Mutations in a minibinder against a cupin type-2 domain-containing protein

The target is a cupin type-2 domain-containing protein from Pseudomonadota.

Target sequence: MKRFLMKTLPLLVLMSGSALAQSIEVDTLESRPTSIGSPDLFTGQPVIDPLFAETDYSSVTAGVVTFPPGARAAWHTHPAGQILVVTSGVGWVQTRGEERQEIRAGDVVRIPPDIEHWHGASAENSMTHIAIQEAVDGSAADWLSHVTDDEYAE

Starting binder sequence: MFSVEELIKIVVEMIKAGKKLTLTDKNGNPVEYESGLTVEEALEKYRSLVESQSEALERIVERWLRRQR

Co-folded model of the target and the binder:
């Protein structure tokens, strides 16, 4: 009986605590797995730091991507669009069939849904941006072919 | 600029301090960097991956060193 009461008391406290306790969480840079962009999806090995992923209550995903000069994502689309916030350096963004645009620290880039595009660093400067997108059915992007050196230089 | 051996020495310390890192193998698949390795074990296991990704790793290591006080 005392063992049963002790068991139920911790369980009740845990259940009550879970229902009542919400707290500020700090996800340190150290605790998040830094990765190097896959050569299947990127040219030039950008450094990728995840910020947050989809949860039960939010489909928003985000990461920080640092591109060395000349590095870039493959052509791709986002089913719910994408926002880039450039935090340092000089980069390029291009919609297929349109002229390349330059982006710099402080710029906010709004990419509409399902538009084929790429982004990355300029030829002479690195670039870092926050990328924010929503997952749809568990997917935030559809990847296409690499941006060739000729396409990049245009 | 760090040699491959110098990078691995620093990465071993970085991982020991709790940093999480994912490399990319020759097939493009993610490889979580294993904790608890000695420098010699890490050299044996990761030399070629570190060499192929050395510029990116140097940026990661330099950022980590700057965060240490």
């Amino acid at each position: 009986m005392k063992r049963f009461l002790m068991k139920t008391l911790p369980l009740l406290v845990l259940m009550s605590g879970s229902a009542l306790a919400q707290s500020i969480e700090v996800d340190t840079l150290e605790s998040r797995p830094t990765s190097i962009g896959s050569p299947d999806l990127f040219t030039g090995q950008p450094v990728i730091d995840p910020l947050f992923a989809e949860t039960d209550y939010s489909s928003v995903t985000a990461g920080v991507v640092t591109f060395p000069p000349g590095a870039r994502a493959a052509w791709h689309t986002h089913p719910a669009g994408q926002i880039l916030v450039v935090t340092s350096g000089v980069g390029w963004v291009q919609t297929r069939g349109e002229e390349r645009q330059e982006i710099r620290a402080g710029d906010v880039v709004r990419i509409p849904p399902d538009i084929e595009h790429w982004h990355g660093a300029s030829a002479e400067n690195s670039m870092t941006h926050i990328a924010i997108q929503e997952a749809v059915d568990g997917s935030a992007a559809d990847w296409l072919s690499h941006v060739t050196d000729d396409e990049y230089a245009e | 600029m760090f040699s491959v051996e110098e990078l691995i020495k620093i990465v071993v310390e970085m991982i020991k301090a709790g940093k999480k890192l994912t490399l990319t193998d020759k097939n493009g698949n993610p490889v979580e960097y294993e904790s608890g390795l000695t420098v010699e074990e890490a050299l044996e296991k990761y030399r070629s991956l570190v060499e192929s990704q050395s510029e990116a790793l140097e940026r990661i290591v330099e950022r980590w060193l700057r965060r240490q006080r």

All structures and binding changes described here are computed predictions, not measurements.

1. Leu57Arg and Arg63Ile alter the binder's second helix, where Leu57 rests on target Ile36, and Arg63 touches target Leu29, hydrogen-bonds to Thr34 and pairs with Asp49. One would expect this variant to bind far more weakly than its parent, the starting design. No reliable pose emerges; charge beside Ile36 or the missing salt bridge could be responsible.

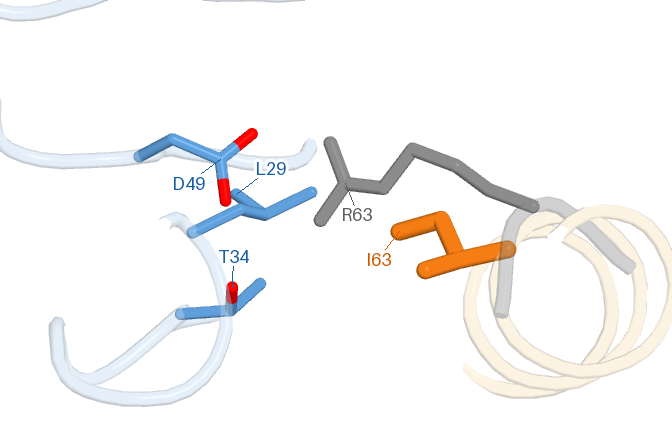
Arg63Ile overlaid on the parent's pose, with the old side chain gray, the new one orange, and target Leu29, Thr34 and Asp49 blue. Here and below, any dashes link polar atoms that lie close in one sampled model; some don't hold up in repeat predictions, and the text doesn't count them.

2. Gly18Lys and Gly28Ile replace a loop glycine grazing target Glu30 and a second-strand glycine grazing target Ser38 and Asp40. Here predicted binding falls sharply. The binder cannot be placed confidently, perhaps because one site needs glycine's small size or backbone freedom.

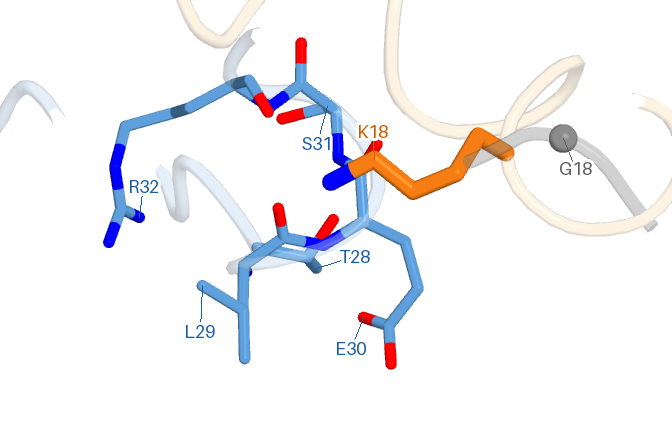
Gly18Lys overlaid on the parent's pose, beside target Thr28 through Arg32.

3. Ser52Lys and Gln53Phe change the second helix, where the Ser52 backbone hydrogen-bonds to target Gln45 and Gln53 lies against target Ile36. In brief, the prediction is much worse. The pose is uncertain, and the larger side chains may crowd this patch.

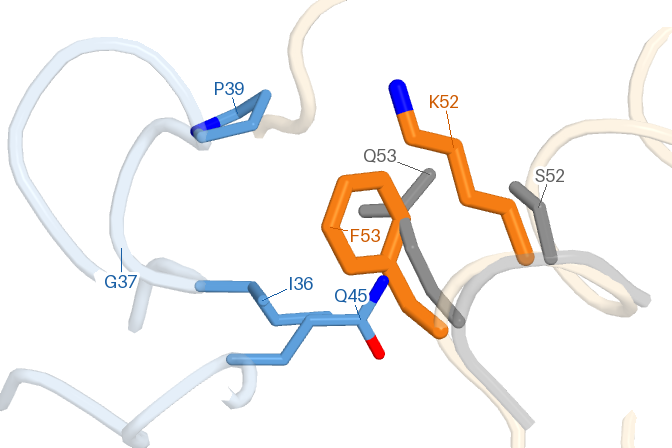
Ser52Lys and Gln53Phe overlaid on the parent's pose, near target Ile36 and Gln45.

4. Gln53Ala shortens a side chain touching target Ile36, while Arg63Ile replaces the partner of target Leu29, Thr34 and Asp49. One would expect much weaker binding than the parent's. No dependable complex is modelled. Both Arg63Ile variants lose a polar anchor, a plausible cause that neither isolates.

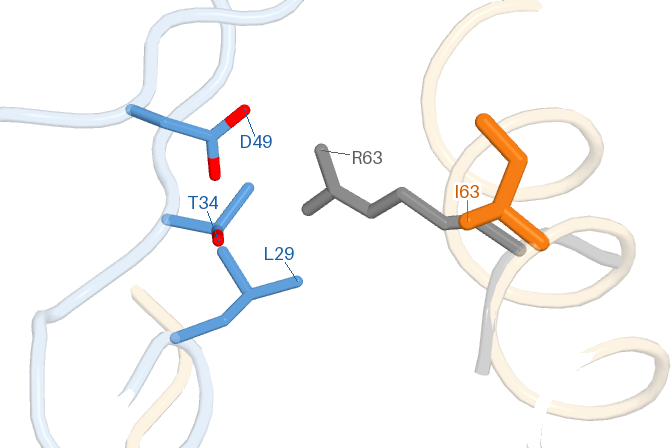
Arg63Ile overlaid on the parent's pose, with target Leu29, Thr34 and Asp49.

5. Lys19His alters a loop lysine that touches target Glu30 and hydrogen-bonds to Thr34 and the Leu29 and Arg32 backbones. Thr22Leu alters a first-strand residue that touches target Ser35 and pairs backbones with Thr34. Here the mutations greatly lower predicted binding. Leu22 keeps those contacts and adds target Pro33, but His19 only brushes target Glu30, suggesting that histidine cannot reach the lysine's partners.

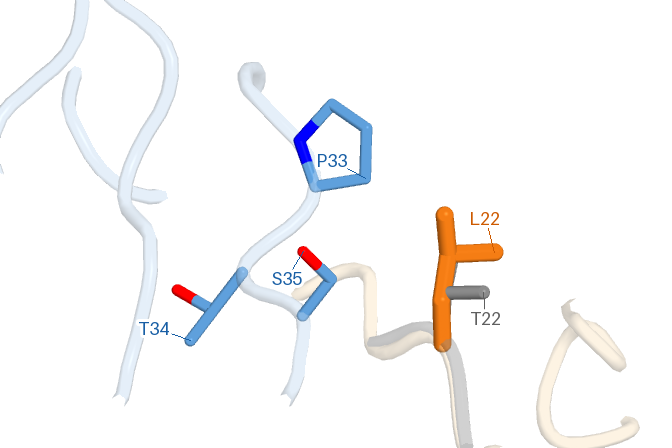
Thr22Leu with target Pro33, Thr34 and Ser35.

6. Gln53Asp and Leu57Met replace two helix residues lying against target Ile36. The predicted result, in short, is far worse. No pose is trustworthy, although a carboxylate beside hydrophobic Ile36 could be costly.

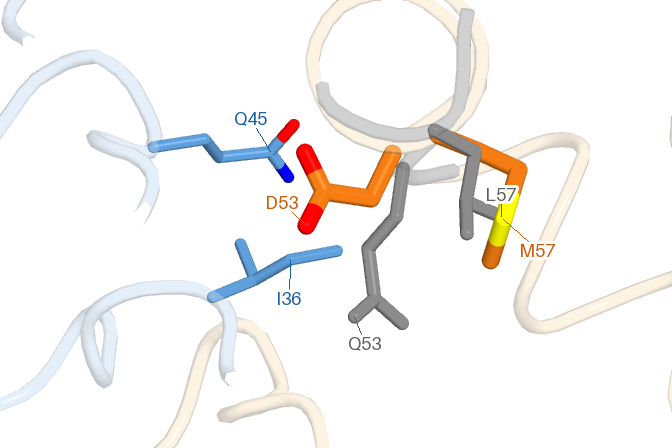
Gln53Asp and Leu57Met overlaid on the parent's pose, near target Ile36 and Gln45.

7. Thr22Tyr alone changes the strand residue that meets target Thr34 and Ser35. One would expect this variant to bind far less tightly than the parent. Its placement is unresolved; the aromatic ring may be too bulky for the two strands to pair.

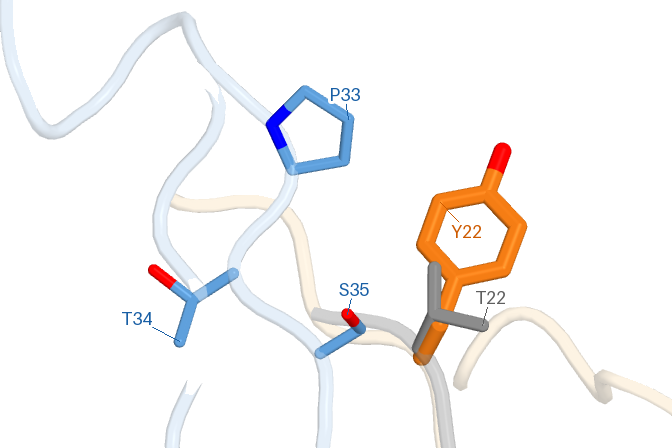
Thr22Tyr overlaid on the parent's pose, with target Pro33, Thr34 and Ser35.

8. Lys19Arg changes the lysine bonded to target Leu29, Arg32 and Thr34, and Ile60Ala trims a helix residue contacting target Thr34, Ile36 and Val47. Here computed binding drops steeply. With no reliable pose, poorly fitting arginine and lost hydrophobic packing both remain possible explanations.

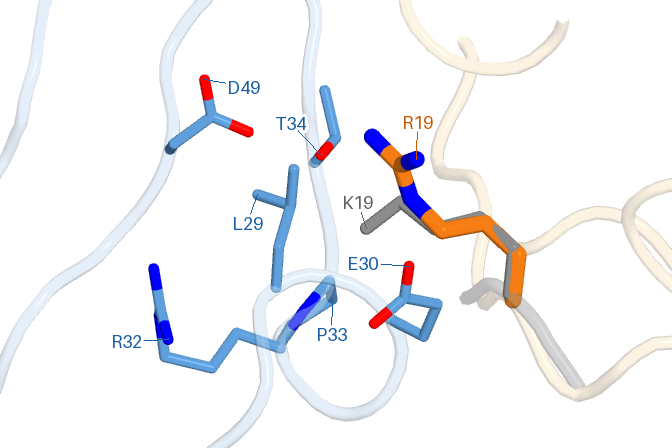
Lys19Arg overlaid on the parent's pose, near target Leu29, Glu30, Arg32 and Thr34.

9. Thr22Pro and Gln53Met change the strand contact with target Thr34 and Ser35 and a helix contact with target Ile36. Put briefly, the prediction is much worse. The complex is poorly defined. Proline lacks a backbone amide hydrogen and probably disturbs strand pairing, though Met53 may contribute.

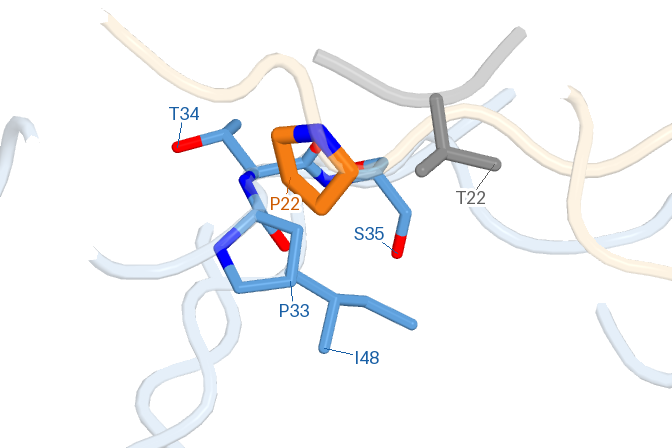
Thr22Pro overlaid on the parent's pose, with target Pro33, Thr34, Ser35 and Ile48.

10. Lys20Arg and Thr22Ile alter the first strand. Lys20 pairs backbones with target Glu30 and Thr34 and touches Pro33, while Thr22 meets target Thr34 and Ser35. One would expect tighter binding than the parent's, and this variant becomes the parent. Both positions retain the Thr34 pairing; Arg20 trades its Glu30 bond for one to the target Ser31 backbone, and Ile22 adds target Pro33. Some neighbouring contacts lapse. Isoleucine, branched like threonine but nonpolar, plausibly suits a strand facing proline, although neither mutation is tested alone.

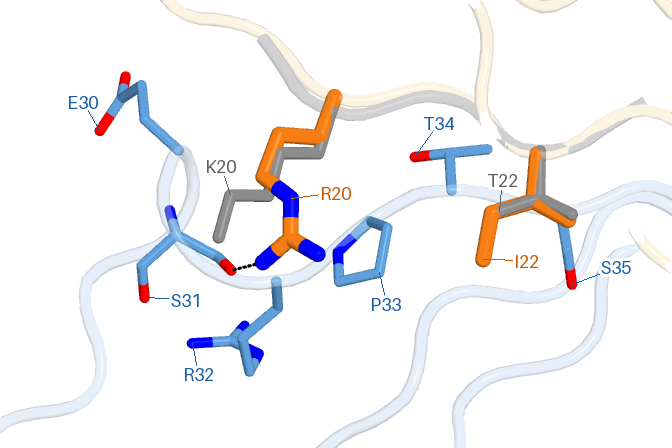
Lys20Arg and Thr22Ile with target Glu30 through Ser35.

11. Ala56Ile enlarges a second-helix residue resting on target Ile36. Here the mutation lowers predicted binding. Ile56 also reaches target Gln45 and Val47, but binder Ser52 and Arg59 lose their bonds to Gln45, and binder Leu57 leaves Ile36. The extra bulk seems to displace the helix.

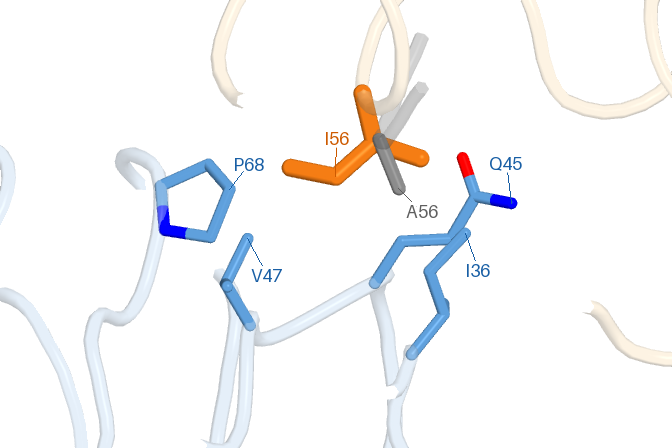
Ala56Ile with target Ile36, Gln45, Val47 and Pro68.

12. Arg59Ile replaces a helix arginine that hydrogen-bonds to the target Gln45 backbone and touches Pro68. In a word, the prediction is better, and this variant becomes the parent. Ile59 lies against target Val47 and Thr66, binder Glu55 takes up Pro68, and binder Arg20 returns from Ser31 to Glu30. Covering Val47 with a nonpolar side chain may outweigh the losses, which include binder Leu57 and Ile60 leaving target Ile36.

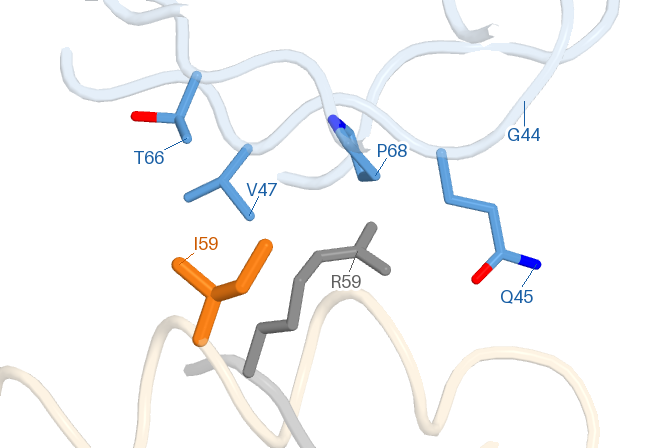
Arg59Ile with target Gln45, Val47, Thr66 and Pro68.

13. Thr24Pro changes a strand residue that, in this parent, bonds to the target Ile36 backbone and touches Pro39; Gln53Asn shortens a residue touching target Ile36 and Gln45. One would expect this variant to bind more weakly than the parent. Both new residues contact only Ile36, so either the lost hydrogen bond or the shorter reach could matter.

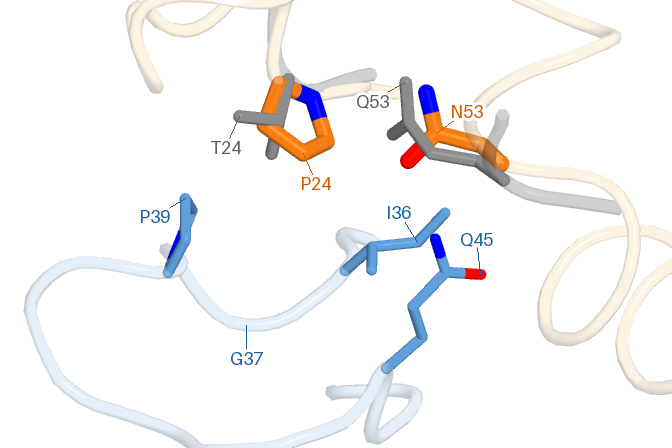
Thr24Pro and Gln53Asn with target Ile36, Gly37, Pro39 and Gln45.

14. Lys9Glu reverses a first-helix charge that has no persistent target contact. Here predicted binding holds steady, and the parent is retained. Glu9 likewise makes no lasting contact, which probably explains the tolerance.

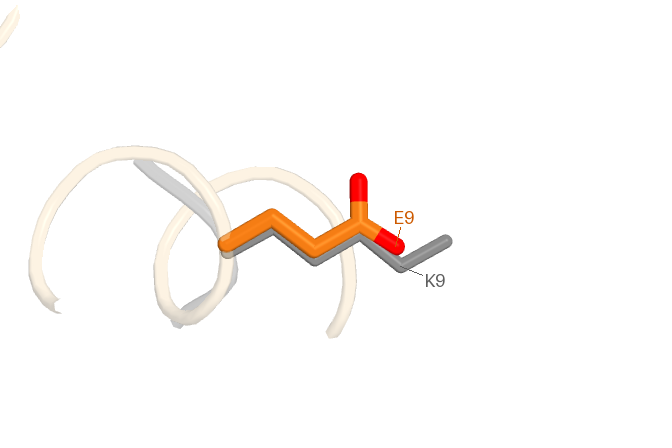
Lys9Glu, with no target residue near enough to draw.

15. Arg20Lys restores lysine where arginine meets target Glu30, Pro33 and Thr34, and Ile59Tyr changes the residue on target Val47 and Thr66. In a word, the prediction is neutral, and the parent stays. Lys20 keeps Pro33 and Thr34, while Tyr59 preserves the packing and adds a hydrogen bond to Thr66. Both mutations appear tolerated, unless their effects cancel.

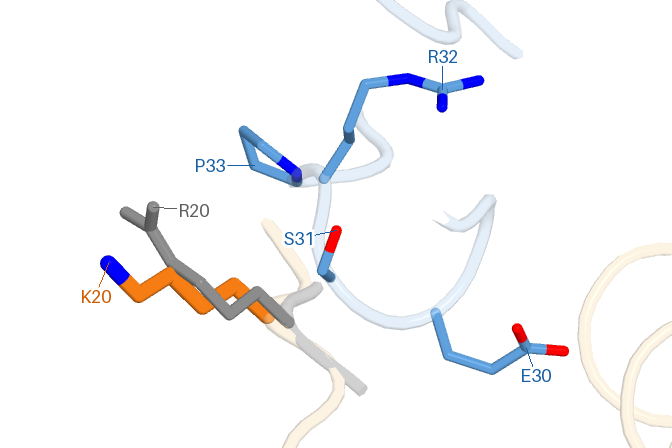
Arg20Lys with target Glu30 through Pro33.

16. Arg20Glu reverses the charge beside target Glu30, Pro33 and Thr34, and Arg63Tyr replaces an arginine now hydrogen-bonded to target Thr66 and Thr128. One would expect far weaker binding than the parent's. Glu20 keeps Pro33 and Thr34, whereas Tyr63 touches only target Leu29. Repulsion from Glu30 or the loss of Arg63's hydrogen bonds could account for the drop.

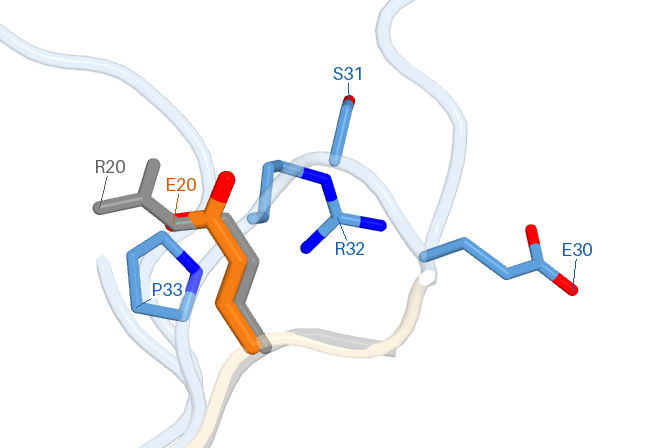
Arg20Glu with target Glu30 through Pro33.

17. Gln53Lys changes the residue on target Ile36 and Gln45, and Arg63Lys the partner of target Thr66 and Thr128. Here the pair lowers predicted binding. Lys53 retains only Ile36; Lys63 bonds to Thr66 and forms a salt bridge with target Asp49, but loses Thr128. The salt bridge apparently does not offset the losses.

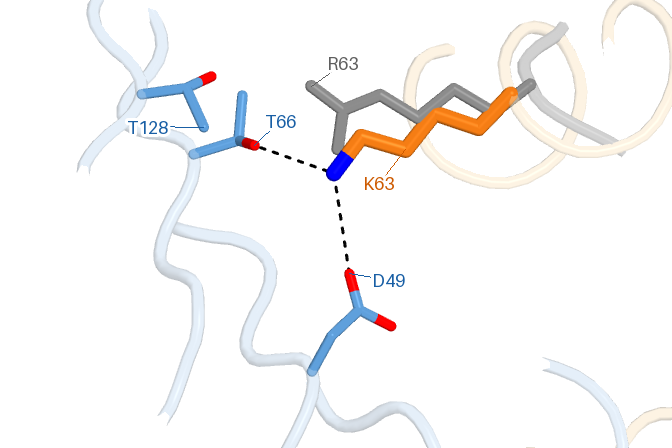
Arg63Lys with target Asp49, Thr66 and Thr128.

18. Ser3Thr changes a loop residue without stable target contact, and Gln53Asn shortens the side chain on target Ile36 and Gln45. In a word, the prediction is worse. Asn53 loses Gln45, and binder Lys19 and Arg20 lose contacts around target Leu29 and Glu30. As in variant 13, asparagine may be too short, though it is never tested alone.

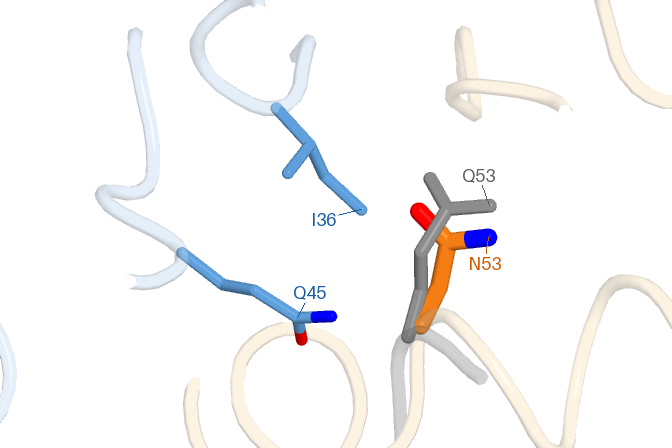
Gln53Asn with target Ile36 and Gln45.

The best design is variant 12, carrying Lys20Arg, Thr22Ile and Arg59Ile. Its interface is confidently modelled, and it is predicted to bind far better than the starting design.

Final binder sequence: MFSVEELIKIVVEMIKAGKRLILTDKNGNPVEYESGLTVEEALEKYRSLVESQSEALEIIVERWLRRQR

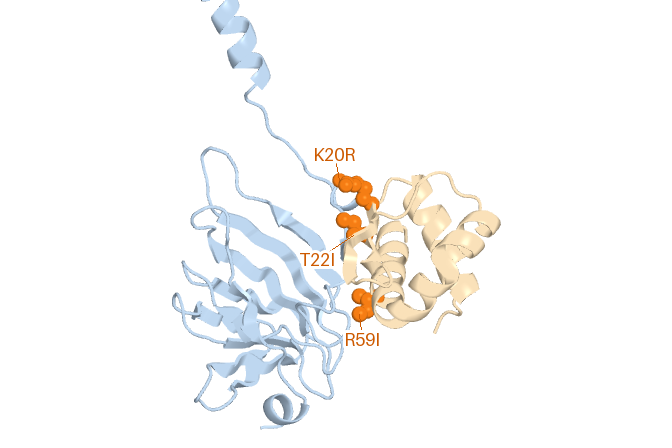
The final complex, with the target pale blue, the binder pale orange and side chains that differ from the start as orange spheres.

The predictions favor a binder that pairs a strand with the target backbone at Thr34 and lays a helix across target Ile36, Gln45, Val47 and Thr66. In and beside the binder strand, they favor lysine at 19 for hydrogen bonding, arginine or lysine at 20, a compact nonpolar isoleucine at 22 and threonine at 24. Along the helix, they favor glutamine at 53, a small residue at 56, isoleucine or possibly tyrosine at 59, isoleucine at 60 and a hydrogen-bonding arginine at 63. Binder Arg67 forms a salt bridge with target Glu30 but is never varied.

Single mutations argue against tyrosine at 22 and isoleucine's bulk at 56. Paired mutations argue, less directly, against proline in the first strand, negative charge at 20, and replacing Lys19, Gln53, Leu57, Ile60, Arg63 or the glycines at 18 and 28.